# An antibody Fv against a SWIM zinc finger protein

The surface this antibody covered was made mostly of loops, with a few helices at its edges, and it mixed acidic and polar side chains with exposed backbone and small hydrophobic patches. It belonged to a SWIM zinc finger family protein from Bacteroidota, of which the sequence here may be a single domain.

Target: MSEEQTTQLAPDSSSLKAGKDLANDRKWLNYQSNARVLWGEVQGSGKDPYRTQIDLQNIAFKCSCPSRKFPCKHGLGLLFLVAKKNGEIPQVEAEPTWVSEWMNKRTEKIETKAKKEEA

Starting Fv: VH: EVQLVESGGGLVKPGGSLRLSCAASGFSISRSTMHWVRQAPGKGLEWVSSISASLGFTYYADSVKGRFTISRDNSGNSLFLQMNSLRVEDTAVYYCAREYVYYSSSGARINDFNWGQGTLVTVSS VL: QSVLTQTPSASGTPGQRVTISCSGSRSNIGRMGVYWFQQFPGAAPQLLIYRNNRRPSGVPARFSGSKSDTSASLAISGLRSEDEAHYYCAARESTKSQWVFGGGTKVTVL

Computed backbone of the complex, before any changes:
């Protein structure tokens, strides 16, 4: 189901293992979702936490970490955490600005592509 | 234009089963959060079940857990509700609903919530 | 069974302002966006207000929503005979992945 789907998204076995290790409440400063996006802040090796977000309406990942892997371990970790909880995570309506900015750009791009394919 | 058309309602005895369908058009069902909401005759709205966009996490009201199963067919663009062990209190009009968020041309975040016209389920001996 | 408590009815004459209240708790209205649905007799509900005070395209400006603490309100200014309907408030529960509805308010135009 969703845990199997998350496993298939991993670019390699080391990312998969690292993602599973991050699927722990204590690793995350916060995480929430609404109908369109799942996001969280996770402590990395630097001073500032990494901001990780996942478009739930058209699966895509963004993370502020320096990794060039897509998805990175933080995105995978957040999905594994949600799968462990059977989707029962904190719900909020309000989005941080950094979430809305990414999501709005993505939504516009997807809608433009959909209209082009219908033409 | 978004359209949702429910079907599969009817008369069934307590303990029986029904499968409701919701045919979607004008959007991809896999990219939306989909809901079943019911309304008993002369009563208010009651949320029944949801399936999340993409990953398909399923959620159920306590009153239907273990008896009802929400599912979808992305290639057929349809939503389903399998209803087992039906009870008299399950009698209602069942609505299919779509929840989707997009960015308007004016830059505003819009939450869409679209409803079908409903299908009647009557559970009676 | 209604987690959100609504005034059961409201009435007014054409042109008047009618206000509908919706009371919830910290775990729903307190933390989540409030939605309002309009339902005409024999018809499906339709979205009237989303995220507390936003109107979908096509909803007249005379409909307005607000929220304070764990309560929400829907106001209909310039009441018209076509506004006669049931109005439902709704919100997600922040502690469970579910939606909760008010019991509905019947608005009568005299």
């Amino acid at each position: 189901m969703s845990e199997e789907q998350t496993t298939q998204l991993a670019p390699d076995s080391s990312s998969l293992k690292a993602g599973k290790d991050l699927a722990n409440d204590r690793k995350w400063l916060n995480y929430q979702s609404n109908a369109r996006v799942l996001w969280g802040e996770v402590q990395g090796s630097g001073k500032d936490p990494y901001r990780t977000q996942i478009d739930l309406q058209n699966i895509a990942f963004k993370c502020s970490c320096p990794s060039r892997k897509f998805p990175c371990k933080h995105g995978l970790g957040l999905l594994f955490l949600v799968a462990k909880k059977n989707g029962e995570i904190p719900q909020v309506e309000a989005e941080p600005t950094w979430v809305s900015e990414w999501m709005n750009k993505r939504t516009e791009k997807i809608e433009t592509k959909a209209k082009k394919e219908e033409a | 234009e978004v359209q949702l058309v429910e079907s599969g309602g009817g008369l069934v005895k307590p303990g029986g089963s029904l499968r409701l369908s919701c045919a979607a058009s004008g959007f991809s069902i896999s990219r939306s959060t989909m809901h079943w909401v019911r309304q008993a005759p002369g009563k208010g709205l009651e949320w029944v079940s949801s399936i999340s966009a993409s990953l398909g996490f399923t959620y159920y009201a306590d009153s239907v857990k273990g008896r009802f199963t929400i599912s979808r067919d992305n290639s057929g663009n349809s939503l389903f509700l399998q209803m087992n062990s039906l009870r008299v209190e399950d009698t209602a009009v069942y609505y299919c609903a779509r929840e989707y968020v997009y960015y308007s041309s004016s830059g505003a975040r819009i939450n869409d919530f679209n409803w079908g016209q409903g299908t009647l389920v009557t559970v009676s001996s | 069974q209604s987690v959100l408590t609504q005034t059961p009815s409201a009435s007014g004459t054409p042109g008047q302002r009618v206000t509908i209240s919706c009371s919830g708790s910290r775990s729903n209205i307190g933390r989540m966006g409030v939605y309002w649905f309009q339902q005409f007799p024999g018809a499906a509900p339709q979205l009237l207000i989303y995220r507390n005070n936003r109107r979908p395209s096509g909803v007249p400006a005379r409909f307005s929503g607000s929220k304070s603490d764990t309560s929400a309100s829907l106001a209909i200014s310039g009441l018209r005979s076509e506004d006669e309907a049931h109005y439902y408030c709704a919100a997600r529960e922040s502690t469970k992945s579910q939606w909760v509805f008010g019991g509905g308010t019947k608005v009568t135009v005299l």

All structures and effects on binding described here came from computer prediction, not from measurement. A script chose the edits, and each step was compared with the working design, the best one up to that point. Antibody residues are marked HC for the heavy chain or LC for the light chain and are numbered sequentially along each, while unmarked residues belong to the target.

## The loops around Gly87, Glu93 and Gln57

The first step was HC Tyr59→Phe, in CDR-H2. The tyrosine lay against Gly87 and Glu88 and hydrogen-bonded to the Gly87 backbone. Predicted binding was reduced, and the variant could not be placed reliably on the target. Phenylalanine keeps the ring and lacks only the hydroxyl, so the lost hydrogen bond was the likely cause.

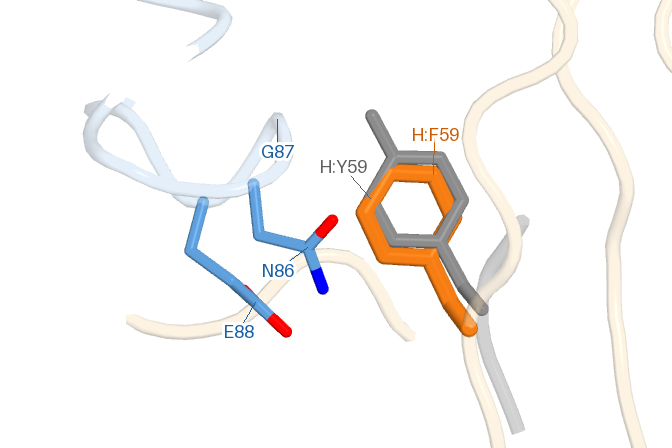
HC Tyr59→Phe beside Asn86, Gly87 and Glu88, with the old side chain in gray, the new one in orange and target residues in blue. Here and below, any dashes link polar atoms that lie close in one sampled model; the description keeps to bonds found in a majority of the models.

LC Gly33→Val added a side chain in CDR-L1, where the glycine only grazed Glu93. Computed binding went down sharply, leaving no trustworthy pose. So faint a contact did not explain the loss, though a branched residue may have crowded the loop or strained its backbone.

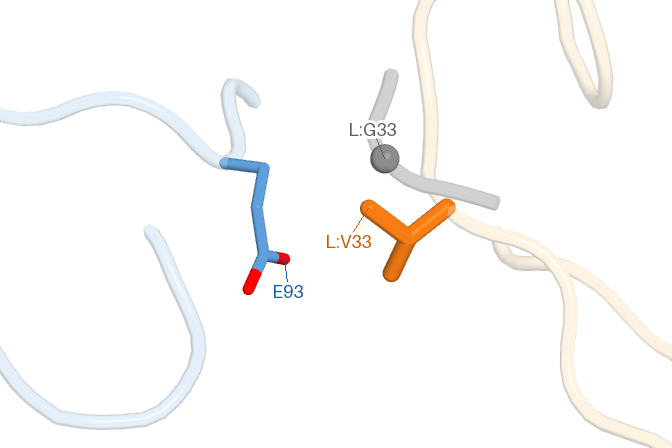
LC Gly33→Val near Glu93.

Next came HC Ala53→Val, at a CDR-H2 residue whose methyl group rested on Gln57. The modelled interface deteriorated and its geometry became uncertain. There was probably too little room for two more carbons beside this target loop.

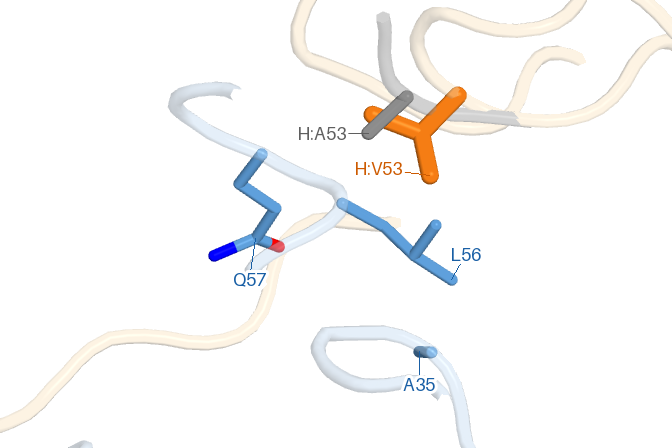
HC Ala53→Val with Ala35, Leu56 and Gln57.

HC Phe57→Glu replaced a CDR-H2 ring that touched Ser2, Val82, Ala83, Asn86 and Gly87. Predicted binding was greatly reduced, with no dependable arrangement of the complex. The ring had covered a partly nonpolar patch at the end of a helix, which glutamate would presumably cover poorly while partly burying a charge.

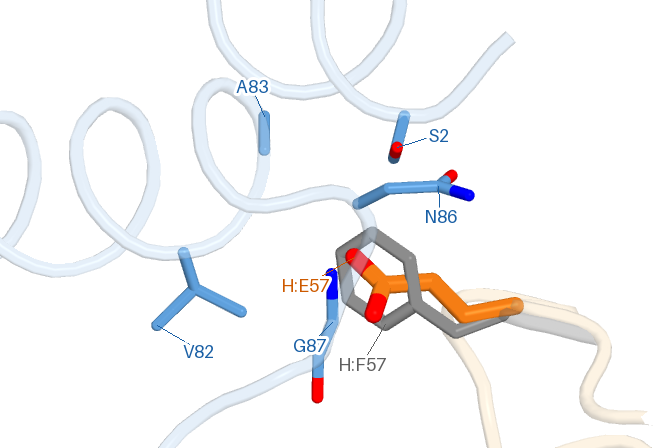
HC Phe57→Glu, overlaid on the earlier pose, with Ser2, Val82, Ala83, Asn86 and Gly87.

In CDR-H1, HC Arg31→Glu reversed the charge of a side chain that leaned on Gln57. Computed binding fell steeply, and the Fv found no clear position. No salt bridge had been at stake, but the shorter, acidic residue may have fitted less well along the glutamine.

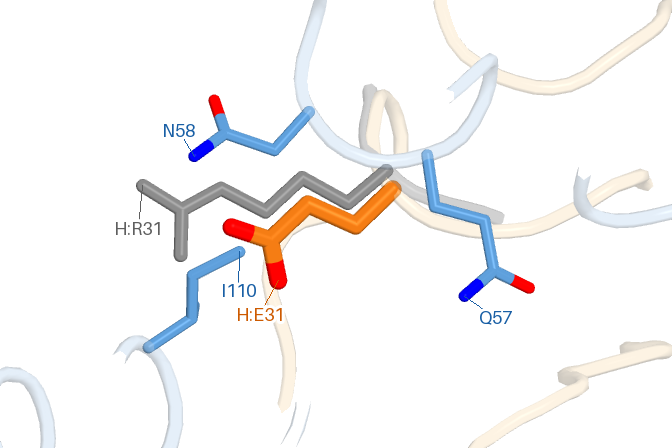
HC Arg31→Glu, overlaid on the earlier pose, near Gln57 and Asn58.

HC Leu55→Ile swapped one isomer for another where CDR-H2 met Ile59. The modelled interface deteriorated, and the new contacts could not be read with confidence. Isoleucine is similarly hydrophobic but branches closer to the backbone, which suggested that shape mattered here.

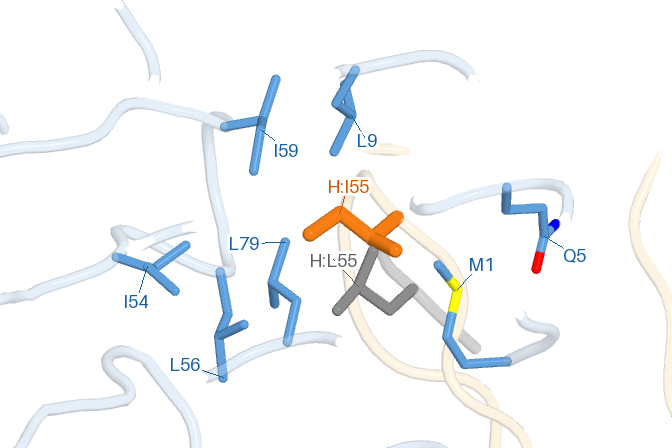
HC Leu55→Ile among Leu56, Ile59 and Leu79.

With LC Tyr35→Gln, a CDR-L1 ring that just brushed Glu93 gave way to a flexible amide. The result was a large reduction in predicted binding and an unsettled pose. The target contact was too slight to account for this, and the ring may instead have supported the neighbouring antibody loops.

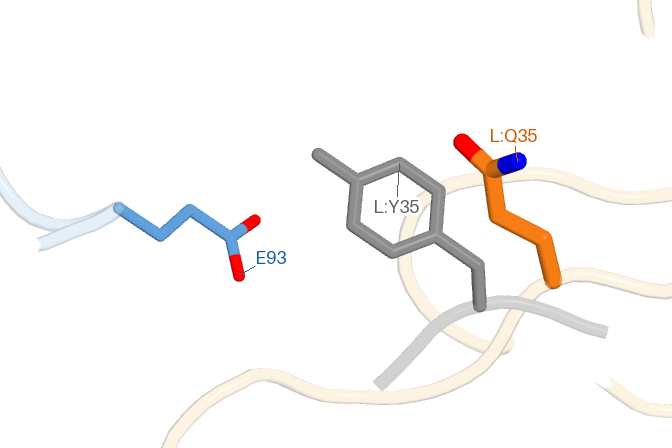
LC Tyr35→Gln near Glu93.

HC Tyr59→Asp returned to the tyrosine that lay over Gly87 and Glu88 and bonded to the Gly87 backbone. Computed binding went down, and no reliable complex emerged. Like phenylalanine, aspartate cannot supply that hydroxyl, which was probably their shared problem. It also brought a negative charge close to Glu88.

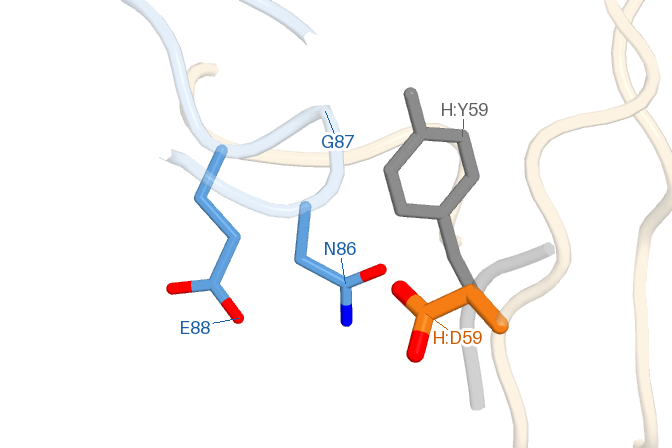
HC Tyr59→Asp beside Asn86, Gly87 and Glu88.

HC Ser54→Ala removed a hydroxyl from CDR-H2, where the serine touched Ile59 and hydrogen-bonded to the Leu56 backbone. Predicted binding was reduced, and the placement of the Fv was doubtful. Since alanine is close in size, the missing bond was the simplest explanation.

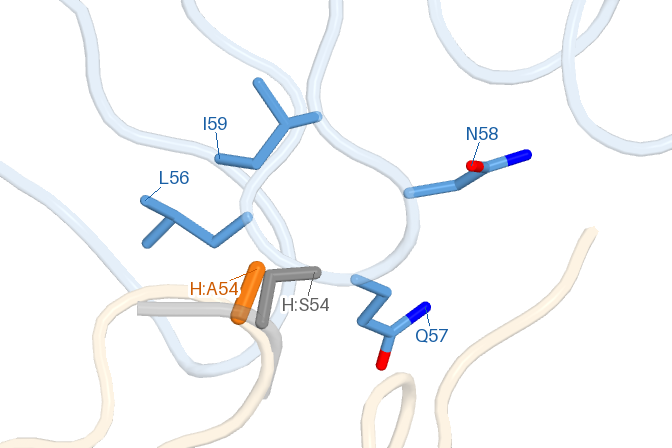
HC Ser54→Ala along Leu56, Gln57, Asn58 and Ile59.

HC Phe57→Met put a flexible, nonpolar chain in place of the ring that spanned Ser2, Val82, Ala83, Asn86 and Gly87. The modelled interface deteriorated severely, without a credible pose. Taken with the glutamate result, this suggested that the patch needed a broad, flat ring and that hydrophobicity alone was not enough.

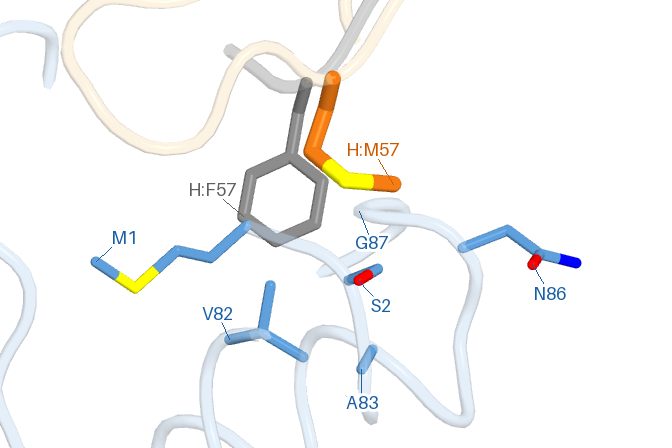
HC Phe57→Met with Ser2, Val82, Ala83, Asn86 and Gly87.

## The light chain around Gln91

LC Arg92→Lys changed a CDR-L3 residue that made only glancing contact with Ala35 and Gln91. Predicted binding was improved, and the variant became the working design. The lysine still skimmed Ala35 but no longer reached Gln91. In CDR-H3, HC Arg109 gained a salt bridge to Glu93, while HC Glu99 lost its contact with Ala35. The benefit may therefore have been indirect, with a slimmer positive side chain letting the nearby loop settle differently.

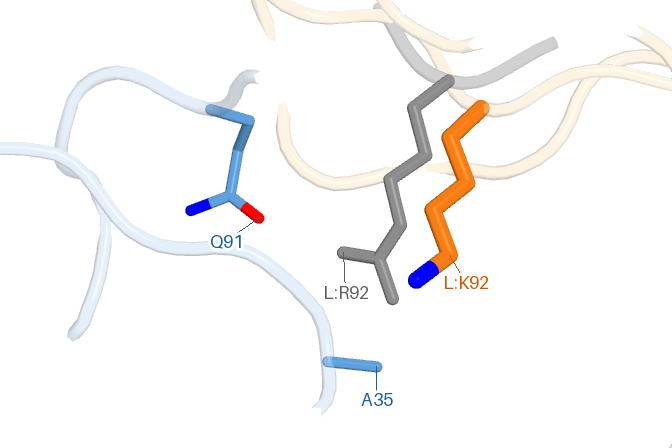
LC Arg92→Lys near Ala35 and Gln91.

LC Lys92→Leu then replaced that lysine, with its faint contact to Ala35, by an uncharged, branched residue. Computed binding dropped a long way and the pose became unreliable. Arginine and lysine had both supported the complex, so length, positive charge or both probably mattered, although the direct contacts did not show why.

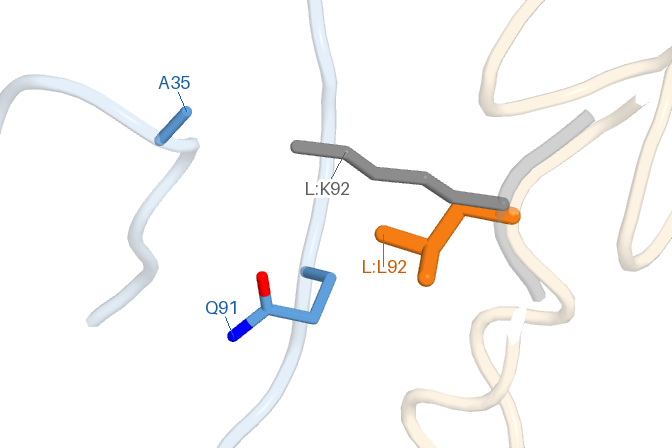
LC Lys92→Leu, overlaid on the earlier pose, near Ala35 and Gln91.

The edit LC Met32→Leu altered a CDR-L1 side chain that lay along Gln91 and Val92. Predicted binding was much reduced, and the model no longer settled on a position. Unbranched methionine could perhaps follow this stretch of loop in a way that the shorter, forked leucine could not.

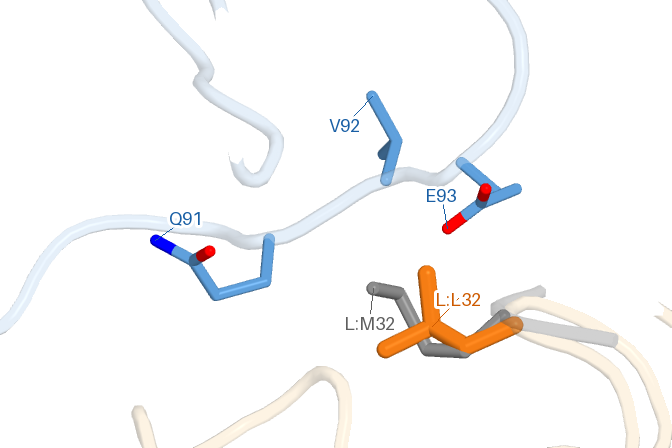
LC Met32→Leu with Gln91, Val92 and Glu93.

LC Ser97→His enlarged a CDR-L3 residue that made hydrogen bonds to Glu88, one of them through its own backbone. The modelled interface improved, and the histidine joined LC Lys92 in the working design. In place of the serine's bonds, it hydrogen-bonded to the backbone of Gly87 and Ile89 and rested against Gln91. Elsewhere, HC Tyr103 left Glu108, gained contact with Arg36 and Met103, and formed a hydrogen bond to Arg36. The longer reach and two ring nitrogens of histidine probably suited the exposed backbone, though the heavy-chain shift may also have contributed.

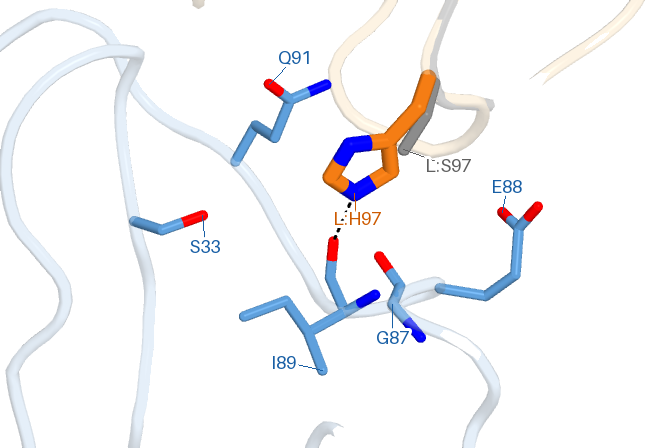
LC Ser97→His with Gly87, Glu88, Ile89 and Gln91.

## CDR-H3 and the C-terminal helix

HC Tyr103→Asn shortened a CDR-H3 side chain that touched Arg36, Met103, Asn104 and Thr107 and hydrogen-bonded to Arg36 and the Ser100 backbone. Computed binding went up, so this edit was also carried forward. Asparagine gave up Met103 and Ser100, but it kept a bond to Arg36, stayed against Asn104 and Thr107, and added a bond to Asn104. A compact amide that both donates and accepts hydrogen bonds seemed to fit this polar spot better than a large ring.

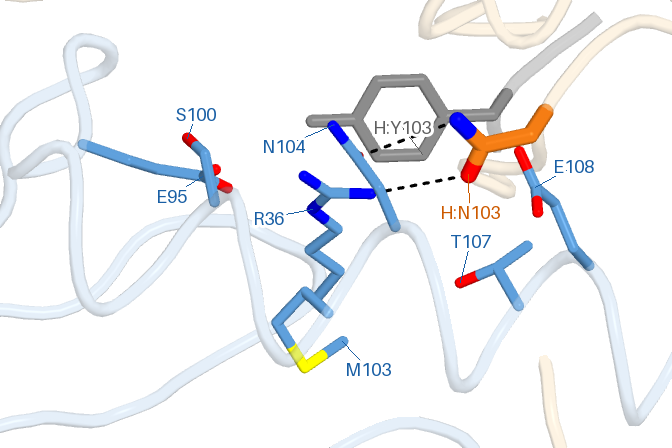
HC Tyr103→Asn with Arg36, Ser100, Met103, Asn104 and Thr107.

Further along the loop, HC Gly107→Ala added a methyl group to a residue that only just reached Glu108. Predicted binding was essentially unchanged, and the working design kept its glycine. The alanine brushed Asn104 and Glu108, apparently too lightly to matter.

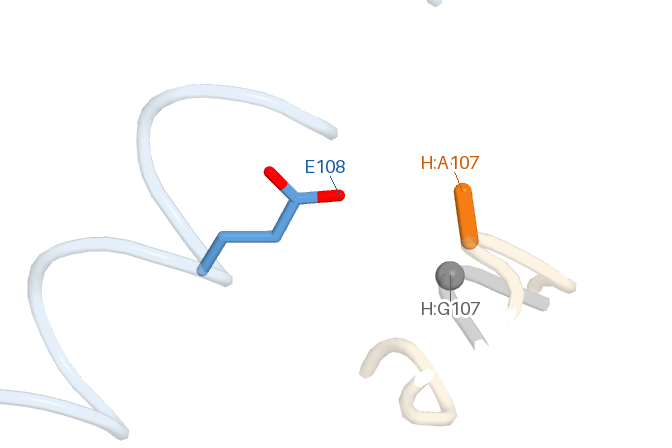
HC Gly107→Ala near Glu108.

HC Gly107→Arg placed a long, positive side chain at that same glycine on the fringe of Glu108. Computed binding stayed about level, and the edit was not kept. The arginine grazed Asn104 and formed no salt bridge with Glu108. Like the alanine result, this suggested a position at the rim with room to spare and little to grip.

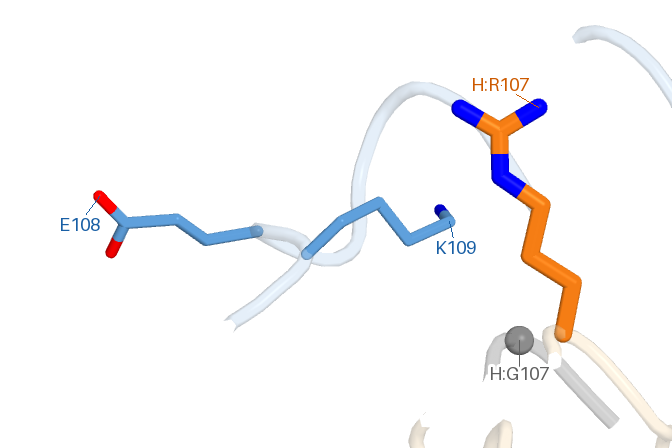
HC Gly107→Arg near Glu108 and Lys109.

## What this target wants from a binder

The best design overall carried LC Arg92→Lys, LC Ser97→His and HC Tyr103→Asn. Its predicted binding was greatly improved over the start, and its interface was modelled with confidence.

Final Fv: VH: EVQLVESGGGLVKPGGSLRLSCAASGFSISRSTMHWVRQAPGKGLEWVSSISASLGFTYYADSVKGRFTISRDNSGNSLFLQMNSLRVEDTAVYYCAREYVYNSSSGARINDFNWGQGTLVTVSS VL: QSVLTQTPSASGTPGQRVTISCSGSRSNIGRMGVYWFQQFPGAAPQLLIYRNNRRPSGVPARFSGSKSDTSASLAISGLRSEDEAHYYCAAKESTKHQWVFGGGTKVTVL

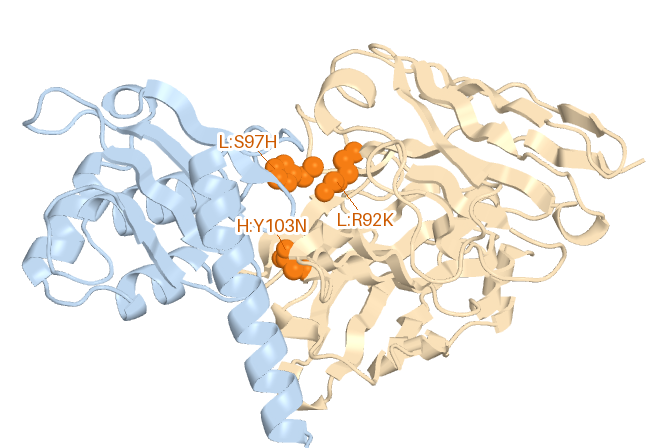
The whole final complex, with the target in pale blue, the Fv in pale orange and the side chains that differ from the start as orange spheres.

The predictions favored a closely fitted CDR-H2: an aromatic ring at HC Phe57 over Val82 and Ala83, a small residue at HC Ala53 beside Gln57, and leucine at HC Leu55 against Ile59. They also favored side chains that hydrogen-bonded to the target's exposed loop backbone, namely HC Ser54 at Leu56, HC Tyr59 at Gly87, and LC His97 at Gly87 and Ile89.

Around that core, the preferred residues were a short amide at HC Asn103 between Arg36 and Asn104, an unbranched chain at LC Met32 along Gln91 and Val92, and long positive side chains at HC Arg31 and LC Lys92. HC Arg109 formed salt bridges with Glu93 and Glu95 in the final model, though it was never itself edited.

The predictions argued against removing the hydroxyls that bonded to the backbone, against acidic replacements for HC Arg31, HC Phe57 and HC Tyr59, and against branched substitutes at HC Ala53 and LC Gly33. Light contact with the target did not make a residue safe to change, since replacing LC Gly33 or LC Tyr35 cost a great deal of predicted binding, whereas HC Gly107 accepted both a small and a large substitute.